Side-chain swaps in a nanobody against thioredoxin

The target is thioredoxin from Actinomycetota.

Target sequence: MIELDAGTFEAAISDGPLLVDFWAPWCRPCKALEPILAELEATVPVAKLNVDDHPGLAARFDVLSIPTVTLFANGEPVSSLLGIRPKAHFTDWLTEVLPAAQVDADS

Starting nanobody, numbered sequentially along the chain: QVQLQESGGGLVQPGGSLRLSCAASGSRFIVIRMGWYRQDPGKGRELVALILSDGSTRYAGSVKGRFTISRDNAKNTVYLEMSSLKPEDTAVYYCNAYPRVDTIPTLQFWGQGTQVTVSS

Structure prediction before any mutation:
Amino acid sequence: MIELDAGTFEAAISDGPLLVDFWAPWCRPCKALEPILAELEATVPVAKLNVDDHPGLAARFDVLSIPTVTLFANGEPVSSLLGIRPKAHFTDWLTEVLPAAQVDADS
Amino acid sequence: QVQLQESGGGLVQPGGSLRLSCAASGSRFIVIRMGWYRQDPGKGRELVALILSDGSTRYAGSVKGRFTISRDNAKNTVYLEMSSLKPEDTAVYYCNAYPRVDTIPTLQFWGQGTQVTVSS
């Protein structure tokens, strides 16, 4: 799971569907979410952004609380889940939102 | 609802000192983490210092050794003692807090900011 910073963030969200986990080291629910997100990496790439180090990026995407997991596609946020959730909630969410996020321009 | 009120900013000469305060108020809560960020016009906010409820701290490299963060848990107040101030420390300083509430996700709060200007 890649940790993003201000220099890598734009390229990462532009390459295709990406889950970004907005987190902090002192946030116990954020740490509890990590194993769930590791399992989701089989379905979609997952990266992390430390909100203590990057408050501007958190603010740009309206991250008012942590943990927040946002699905990005083509440089734009598609949908977010707030707080710790069971894996099944994440997989149901991705089933609903990921097909729209993977719209290809190829033919 | 948590509200943060900063105070202590102002104009100071290079080499001078200031003490910033940030008082947290609102419903009954325990603040997990408080911190200070600063922002130049046209730039993003950058971390200055953090303090956790257990007293552990973190500082940006540019202020280490010159700034000291502390907290008074009885008053729900965090302080930033700034010494050996330089013109590059000129910025709006913002207080930020994550209170511990029994709800998830953990919400963050920002103050309105206080101006620190270091010039001769």

All structures and changes in binding described here come from computation, not from experiment.

The first variant makes the swap Tyr98→Gly in the nanobody's CDR3, and it underperforms the starting sequence in silico by a wide margin. Tyr98 lies against Trp26 and Ile66, two hydrophobic residues in the target's loops, while the glycine version cannot be placed reliably on the target. An aromatic ring suits such a patch, and removing the side chain probably leaves a hole between those residues. The starting design remains the parent sequence, the best so far and the base for the next swap.

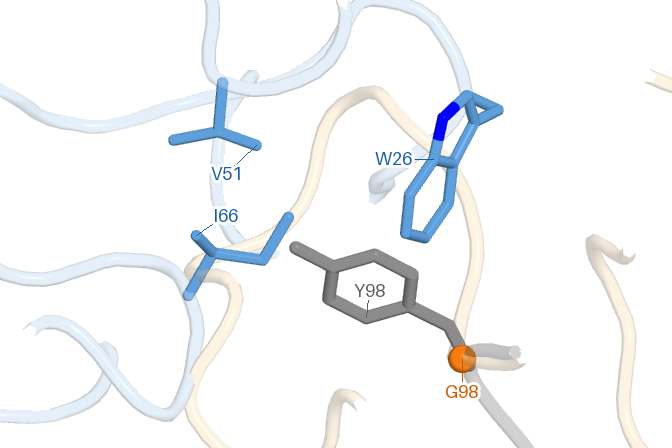
Tyr98→Gly laid onto the earlier design's pose near target Trp26, Val51 and Ile66, with the old side chain in gray, the new one in orange and target residues in blue. These views use one predicted model apiece and draw its polar contacts as dashes; the text follows the consensus of the predictions, so the two can differ.

With Pro105→Thr, also in CDR3, the variant outperforms the parent sequence in silico. Proline rests against the target's Ser65 and Leu82, whereas threonine hydrogen bonds to Ser65 and to the backbone of Ile66. Its neighbours gain too: binder Ile104 forms a backbone hydrogen bond with target Ile84, and binder Thr106 settles against Trp26 and Ile66. Threonine offers a hydroxyl and a backbone NH that proline lacks, and it may also free the loop to fit more closely. The swap is carried forward.

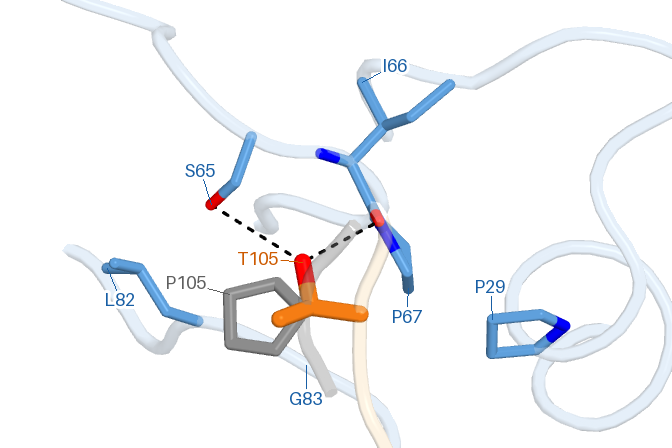
Pro105→Thr with target Pro29, Ser65, Ile66, Pro67, Leu82 and Gly83.

Leu52→Arg in CDR2 underperforms heavily in silico. The binder's Leu52 is another of the side chains touching target Trp26, and with arginine there the predicted complex becomes uncertain. Arginine can stack on tryptophan, but a long, charged side chain is probably a poor fit for a space that suits compact, nonpolar leucine. The parent sequence keeps Leu52.

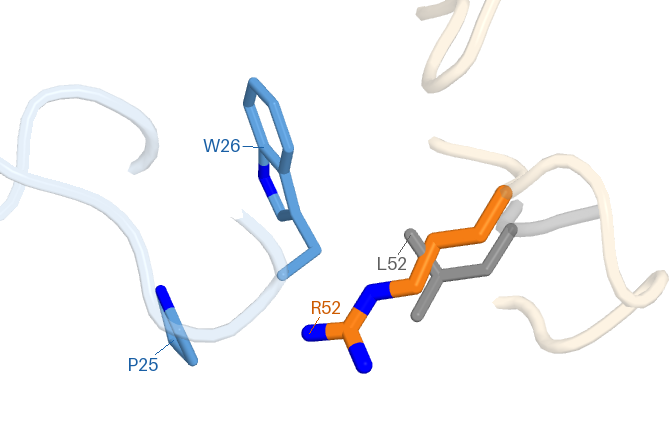
Leu52→Arg beside target Pro25 and Trp26.

Leu50→Gly, again in CDR2, also gives a variant that greatly underperforms in silico. Leu50 sits against the target's Asp52, and no dependable binding mode emerges without it. The leucine may help shield that aspartate, which forms a salt bridge with binder Arg33, or it may support the surrounding nanobody surface. Glycine could do neither, and the swap is dropped.

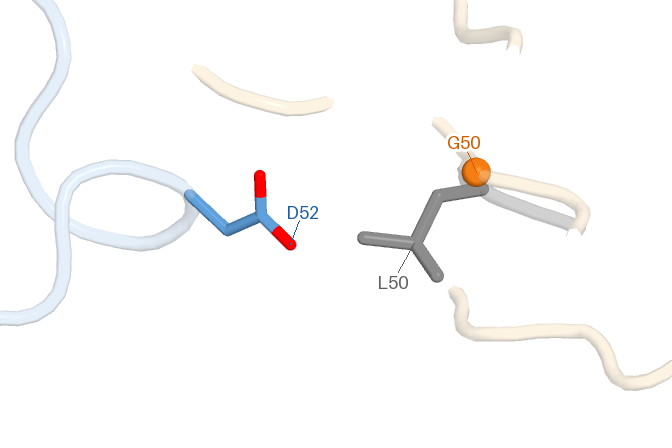
Leu50→Gly next to target Asp52.

Two CDR3 swaps come together next, Ile104→Tyr and Gln108→Leu, and in silico the pair outperforms the parent sequence. Tyr104 keeps both the backbone hydrogen bond and the close contact that isoleucine has with target Ile84. Leu108 keeps the backbone hydrogen bond with target Leu64 but gives up glutamine's bond to the backbone of Val63. Both new side chains seem reasonable beside hydrophobic residues, yet the contacts show no clear source for the gain, and neither swap can be credited alone. Both join the parent sequence.

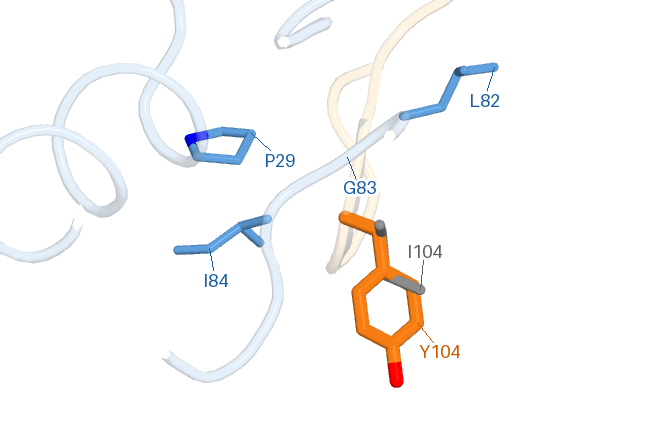
Ile104→Tyr with target Pro29, Leu82, Gly83 and Ile84.

The CDR3 swap Thr103→Glu outperforms in silico as well. Threonine and glutamate alike only graze the target's Pro29 and Ile84, so direct contacts do not explain the result. An effect on loop shape or longer-range electrostatics is possible, but that is a guess. Glu103 is kept.

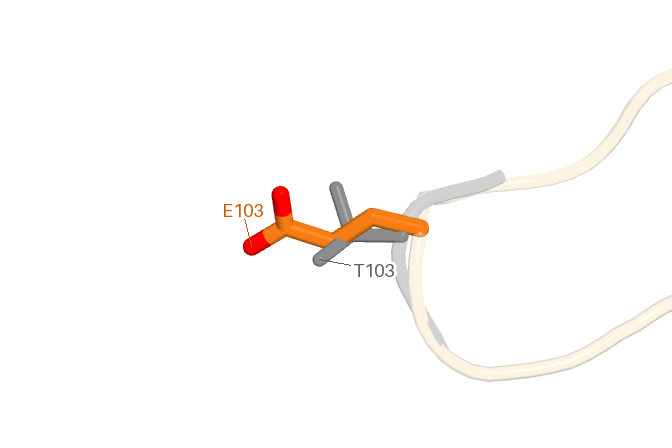
Close-up of Thr103→Glu, with no target residue near enough to be drawn.

Back in CDR2, Arg58→Gln leaves the variant underperforming by a long way in silico. Arg58 forms a salt bridge with Asp53 in a target loop, and the glutamine variant has no trustworthy placement. Glutamine can donate hydrogen bonds, but it is shorter and neutral, which suggests that this acidic spot calls for arginine's charge, its reach or both. Arg58 stays.

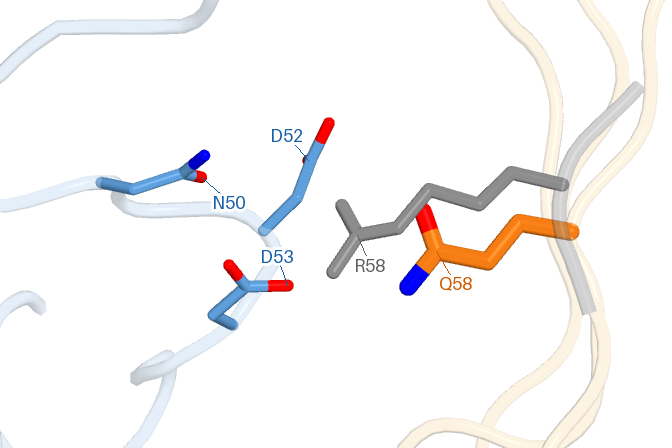
Arg58→Gln near target Asn50, Asp52 and Asp53.

A variant combining Arg100→Ala, Thr106→Ile and Leu107→Arg, all in CDR3, outperforms the parent sequence in silico. Position 100 has no lasting contact with the target before or after. Ile106 retains threonine's contacts with Trp26 and Ile66, including the backbone hydrogen bond to Ile66, while Arg107 touches only Leu64 where leucine touches both Leu64 and Ser65. Nearby, binder Tyr104 gains contact with target Gly83, and binder Thr105 now nestles against Ser65 and Leu82. Trading a hydroxyl for more hydrocarbon at 106 makes chemical sense against a greasy patch, though its share of the gain cannot be separated from the others. All three swaps are carried forward.

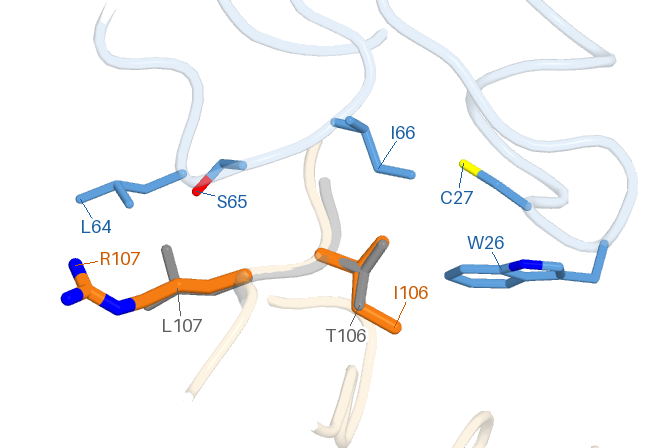
Thr106→Ile and Leu107→Arg with target Trp26, Cys27, Leu64, Ser65 and Ile66.

Leu50→Phe in CDR2 underperforms sharply in silico. The ring still touches target Asp52, as leucine does, but the CDR3 contacts shift. Binder Val101 loses Pro29, Tyr104 loses Gly83 and Thr105 loses Ser65, while Thr105 picks up Gly83 and Ile106 picks up Cys27 and Pro29. The larger ring may nudge the nanobody into a less favorable position. Taken with the glycine result, this suggests that position 50 needs a side chain of about leucine's size and shape, and leucine is retained.

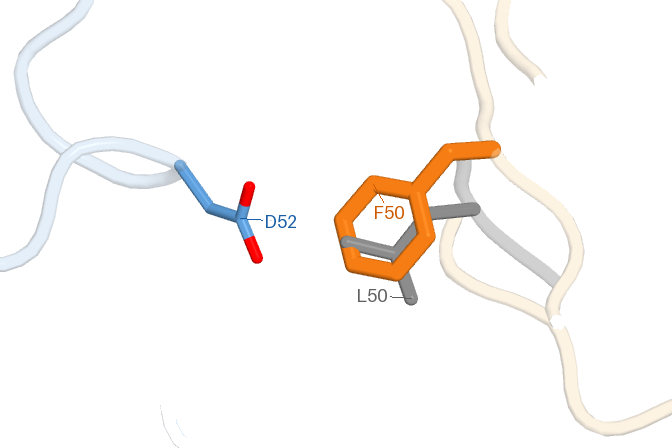
Leu50→Phe next to target Asp52.

When Arg58→Thr in CDR2 is combined with Tyr98→Glu and Leu108→His in CDR3, the variant severely underperforms in silico. In the parent sequence these positions supply the salt bridge to Asp53, the ring against Trp26 and Ile66, and a backbone hydrogen bond with Leu64. The variant's position on the target is too uncertain to read contacts from. Losing the positive charge and putting an acid against a hydrophobic patch are both plausible causes, but the effects are entangled and nothing can be concluded about His108. None of the three is kept.

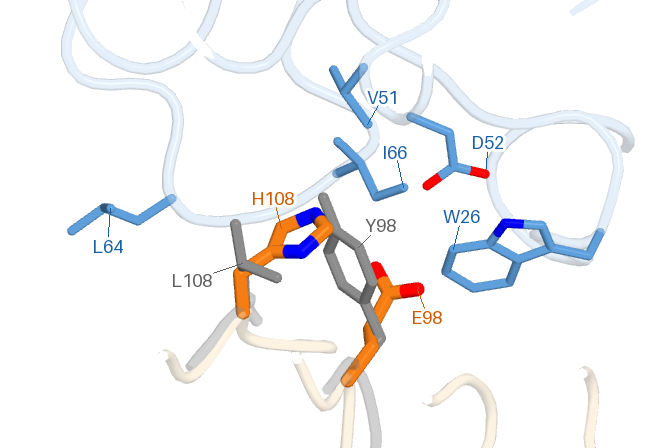
Tyr98→Glu and Leu108→His laid onto the earlier design's pose, with target Trp26, Val51, Asp52, Leu64 and Ile66.

Pairing Ile32→Leu in CDR1 with Tyr98→Gln in CDR3 likewise underperforms by a large margin in silico. Both original side chains touch target Trp26, with Tyr98 also reaching Ile66, and the variant yields no convincing complex. Replacing a ring with a polar amide looks the more disruptive change, although leucine's different branching could matter too. The parent sequence is unchanged.

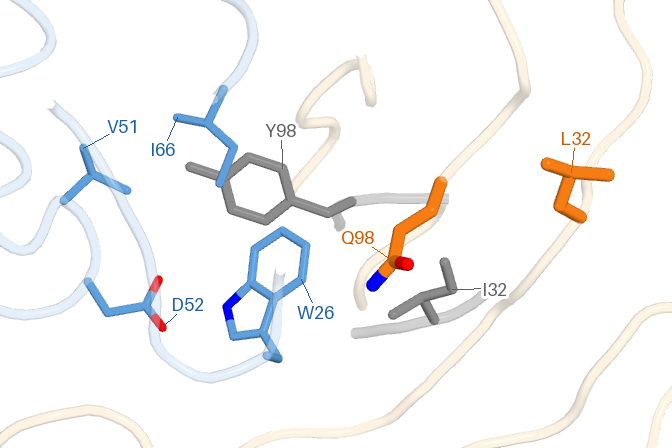
Tyr98→Gln and Ile32→Leu with target Trp26, Val51, Asp52 and Ile66.

The CDR3 pair Tyr98→Phe and Thr105→Asn underperforms in silico, though less drastically. Phenylalanine preserves tyrosine's contacts with Trp26 and Ile66, whereas Asn105 keeps Ser65 but lets go of Leu82. Binder Ile106 gains Cys27 and Pro29 while losing its side-chain fit against Ile66, and binder Val101 and Tyr104 lose Pro29 and Gly83 respectively. The ring appears sufficient to hold the local contacts at 98, but the cost could come from the missing tyrosine hydroxyl, from asparagine lacking threonine's methyl group, or from both. Neither swap is adopted.

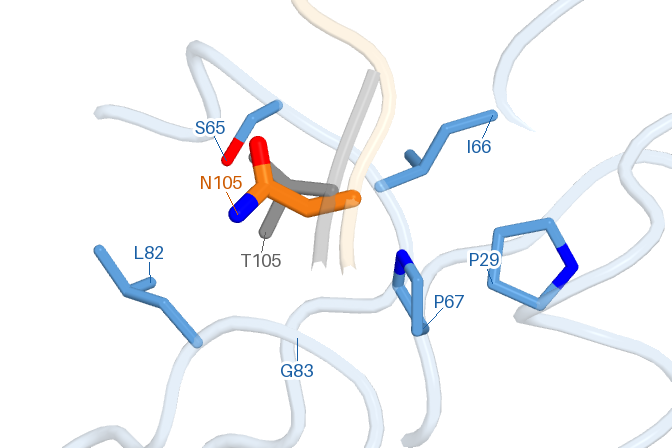
Thr105→Asn with target Pro29, Ser65, Ile66, Pro67, Leu82 and Gly83.

Arg107→Gln in CDR3 performs about level with the parent sequence in silico. Arginine leans on target Leu64, and glutamine only brushes Leu64 and Ser65. Apparently neither the positive charge nor that contact contributes much here, in contrast to the arginine at 58. With nothing gained, Arg107 stays.

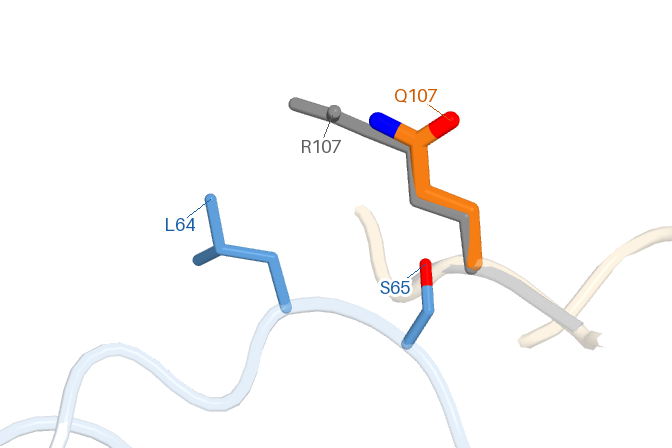
Arg107→Gln beside target Leu64 and Ser65.

In CDR1, Arg33→Ile produces a variant that strongly underperforms in silico. Arg33 does two jobs, lying along target Trp26 and forming a salt bridge with target Asp52, and the isoleucine version finds no well-defined orientation. Isoleucine is hydrophobic enough for tryptophan but has nothing to offer a carboxylate, so the lost charge pair is a likely cause. The swap is discarded.

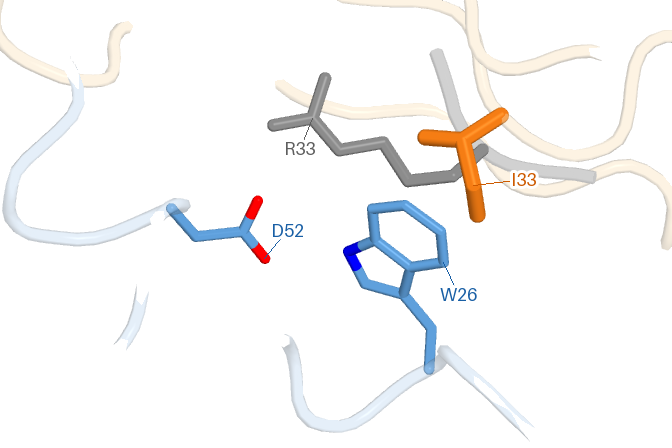
Arg33→Ile with target Trp26 and Asp52.

Tyr98→His, a single swap in CDR3, underperforms steeply in silico. Histidine still touches Trp26 but no longer reaches Ile66. Binder Val101, Tyr104 and Thr105 lose Pro29, Gly83 and Ser65 respectively, and new contacts from framework Tyr37 to target Asp52 and from Ile106 to Cys27 and Pro29 evidently do not compensate. A smaller, more polar ring seems unable to span the hydrophobic patch, which fits the other results at this position. Tyr98 remains.

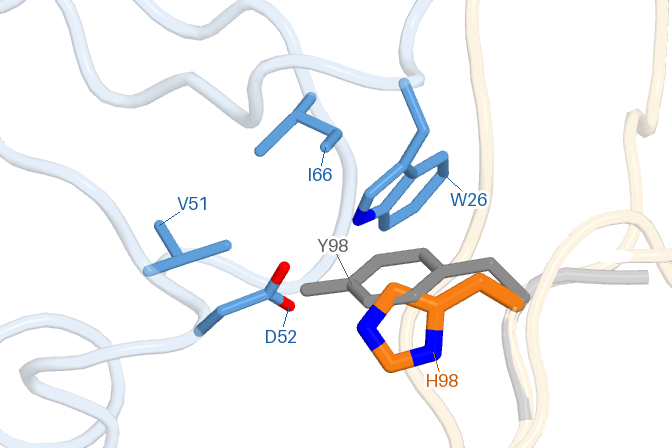
Tyr98→His with target Trp26, Val51, Asp52 and Ile66.

With Arg107→Tyr in CDR3, the variant underperforms the parent sequence in silico. Tyrosine contacts target Ser65 in place of Leu64. Binder Thr105 trades its snug contact with Ser65 for hydrogen bonds to Ser65 and the Ile66 backbone, and Ile106 gains Pro29, but Val101 and Tyr104 lose Pro29 and Gly83. Since glutamine is tolerated, the problem is more likely the rigid ring shifting the loop than the missing charge. Extra hydrogen bonds do not guarantee better predicted binding, and the swap is not kept.

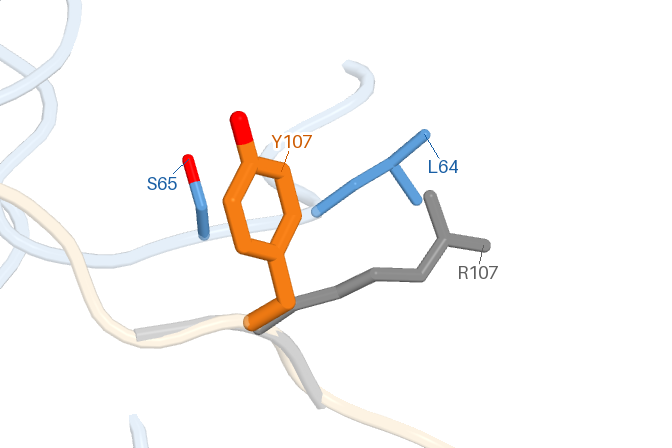
Arg107→Tyr beside target Leu64 and Ser65.

The best design overall is therefore the parent sequence carrying Arg100→Ala, Thr103→Glu, Ile104→Tyr, Pro105→Thr, Thr106→Ile, Leu107→Arg and Gln108→Leu, all in CDR3. It far outperforms the starting nanobody in silico, and its interface is predicted with confidence.

Final sequence: QVQLQESGGGLVQPGGSLRLSCAASGSRFIVIRMGWYRQDPGKGRELVALILSDGSTRYAGSVKGRFTISRDNAKNTVYLEMSSLKPEDTAVYYCNAYPAVDEYTIRLFWGQGTQVTVSS

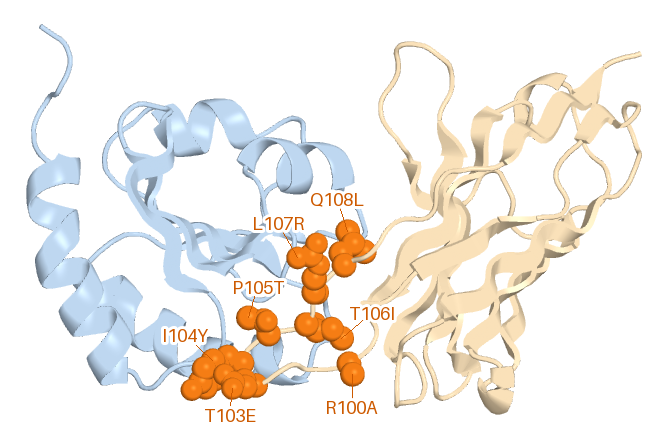
The whole final complex, with the target in pale blue, the binder in pale orange and the side chains that differ from the start as orange spheres.

For this target, the predictions favor a binder that surrounds Trp26 and Ile66 with hydrophobic surface. That means a large aromatic ring at binder position 98, with tyrosine the best of those tried, supported by Ile32, Leu52 and Ile106. They also favor positive partners for the acidic loop, Arg33 for target Asp52 and Arg58 for target Asp53, with a medium-sized leucine at 50. Framework Tyr37 and Trp110 rest against target Pro55, and Tyr37 hydrogen bonds to the Asp52 backbone, though neither binder residue is tested by a swap.

Along CDR3, the favored arrangement has backbone hydrogen bonds from binder positions 104, 106 and 108 to target Ile84, Ile66 and Leu64, a small threonine at 105 beside Ser65 and Leu82, and Val101 against Pro29. Glutamate is preferred over threonine at 103 for unclear reasons, and 107 accepts a flexible polar side chain. The predictions argue against shrinking the ring at 98 or making it more polar, removing either salt bridge, putting arginine at binder position 52, using glycine or phenylalanine at 50, and placing tyrosine at 107.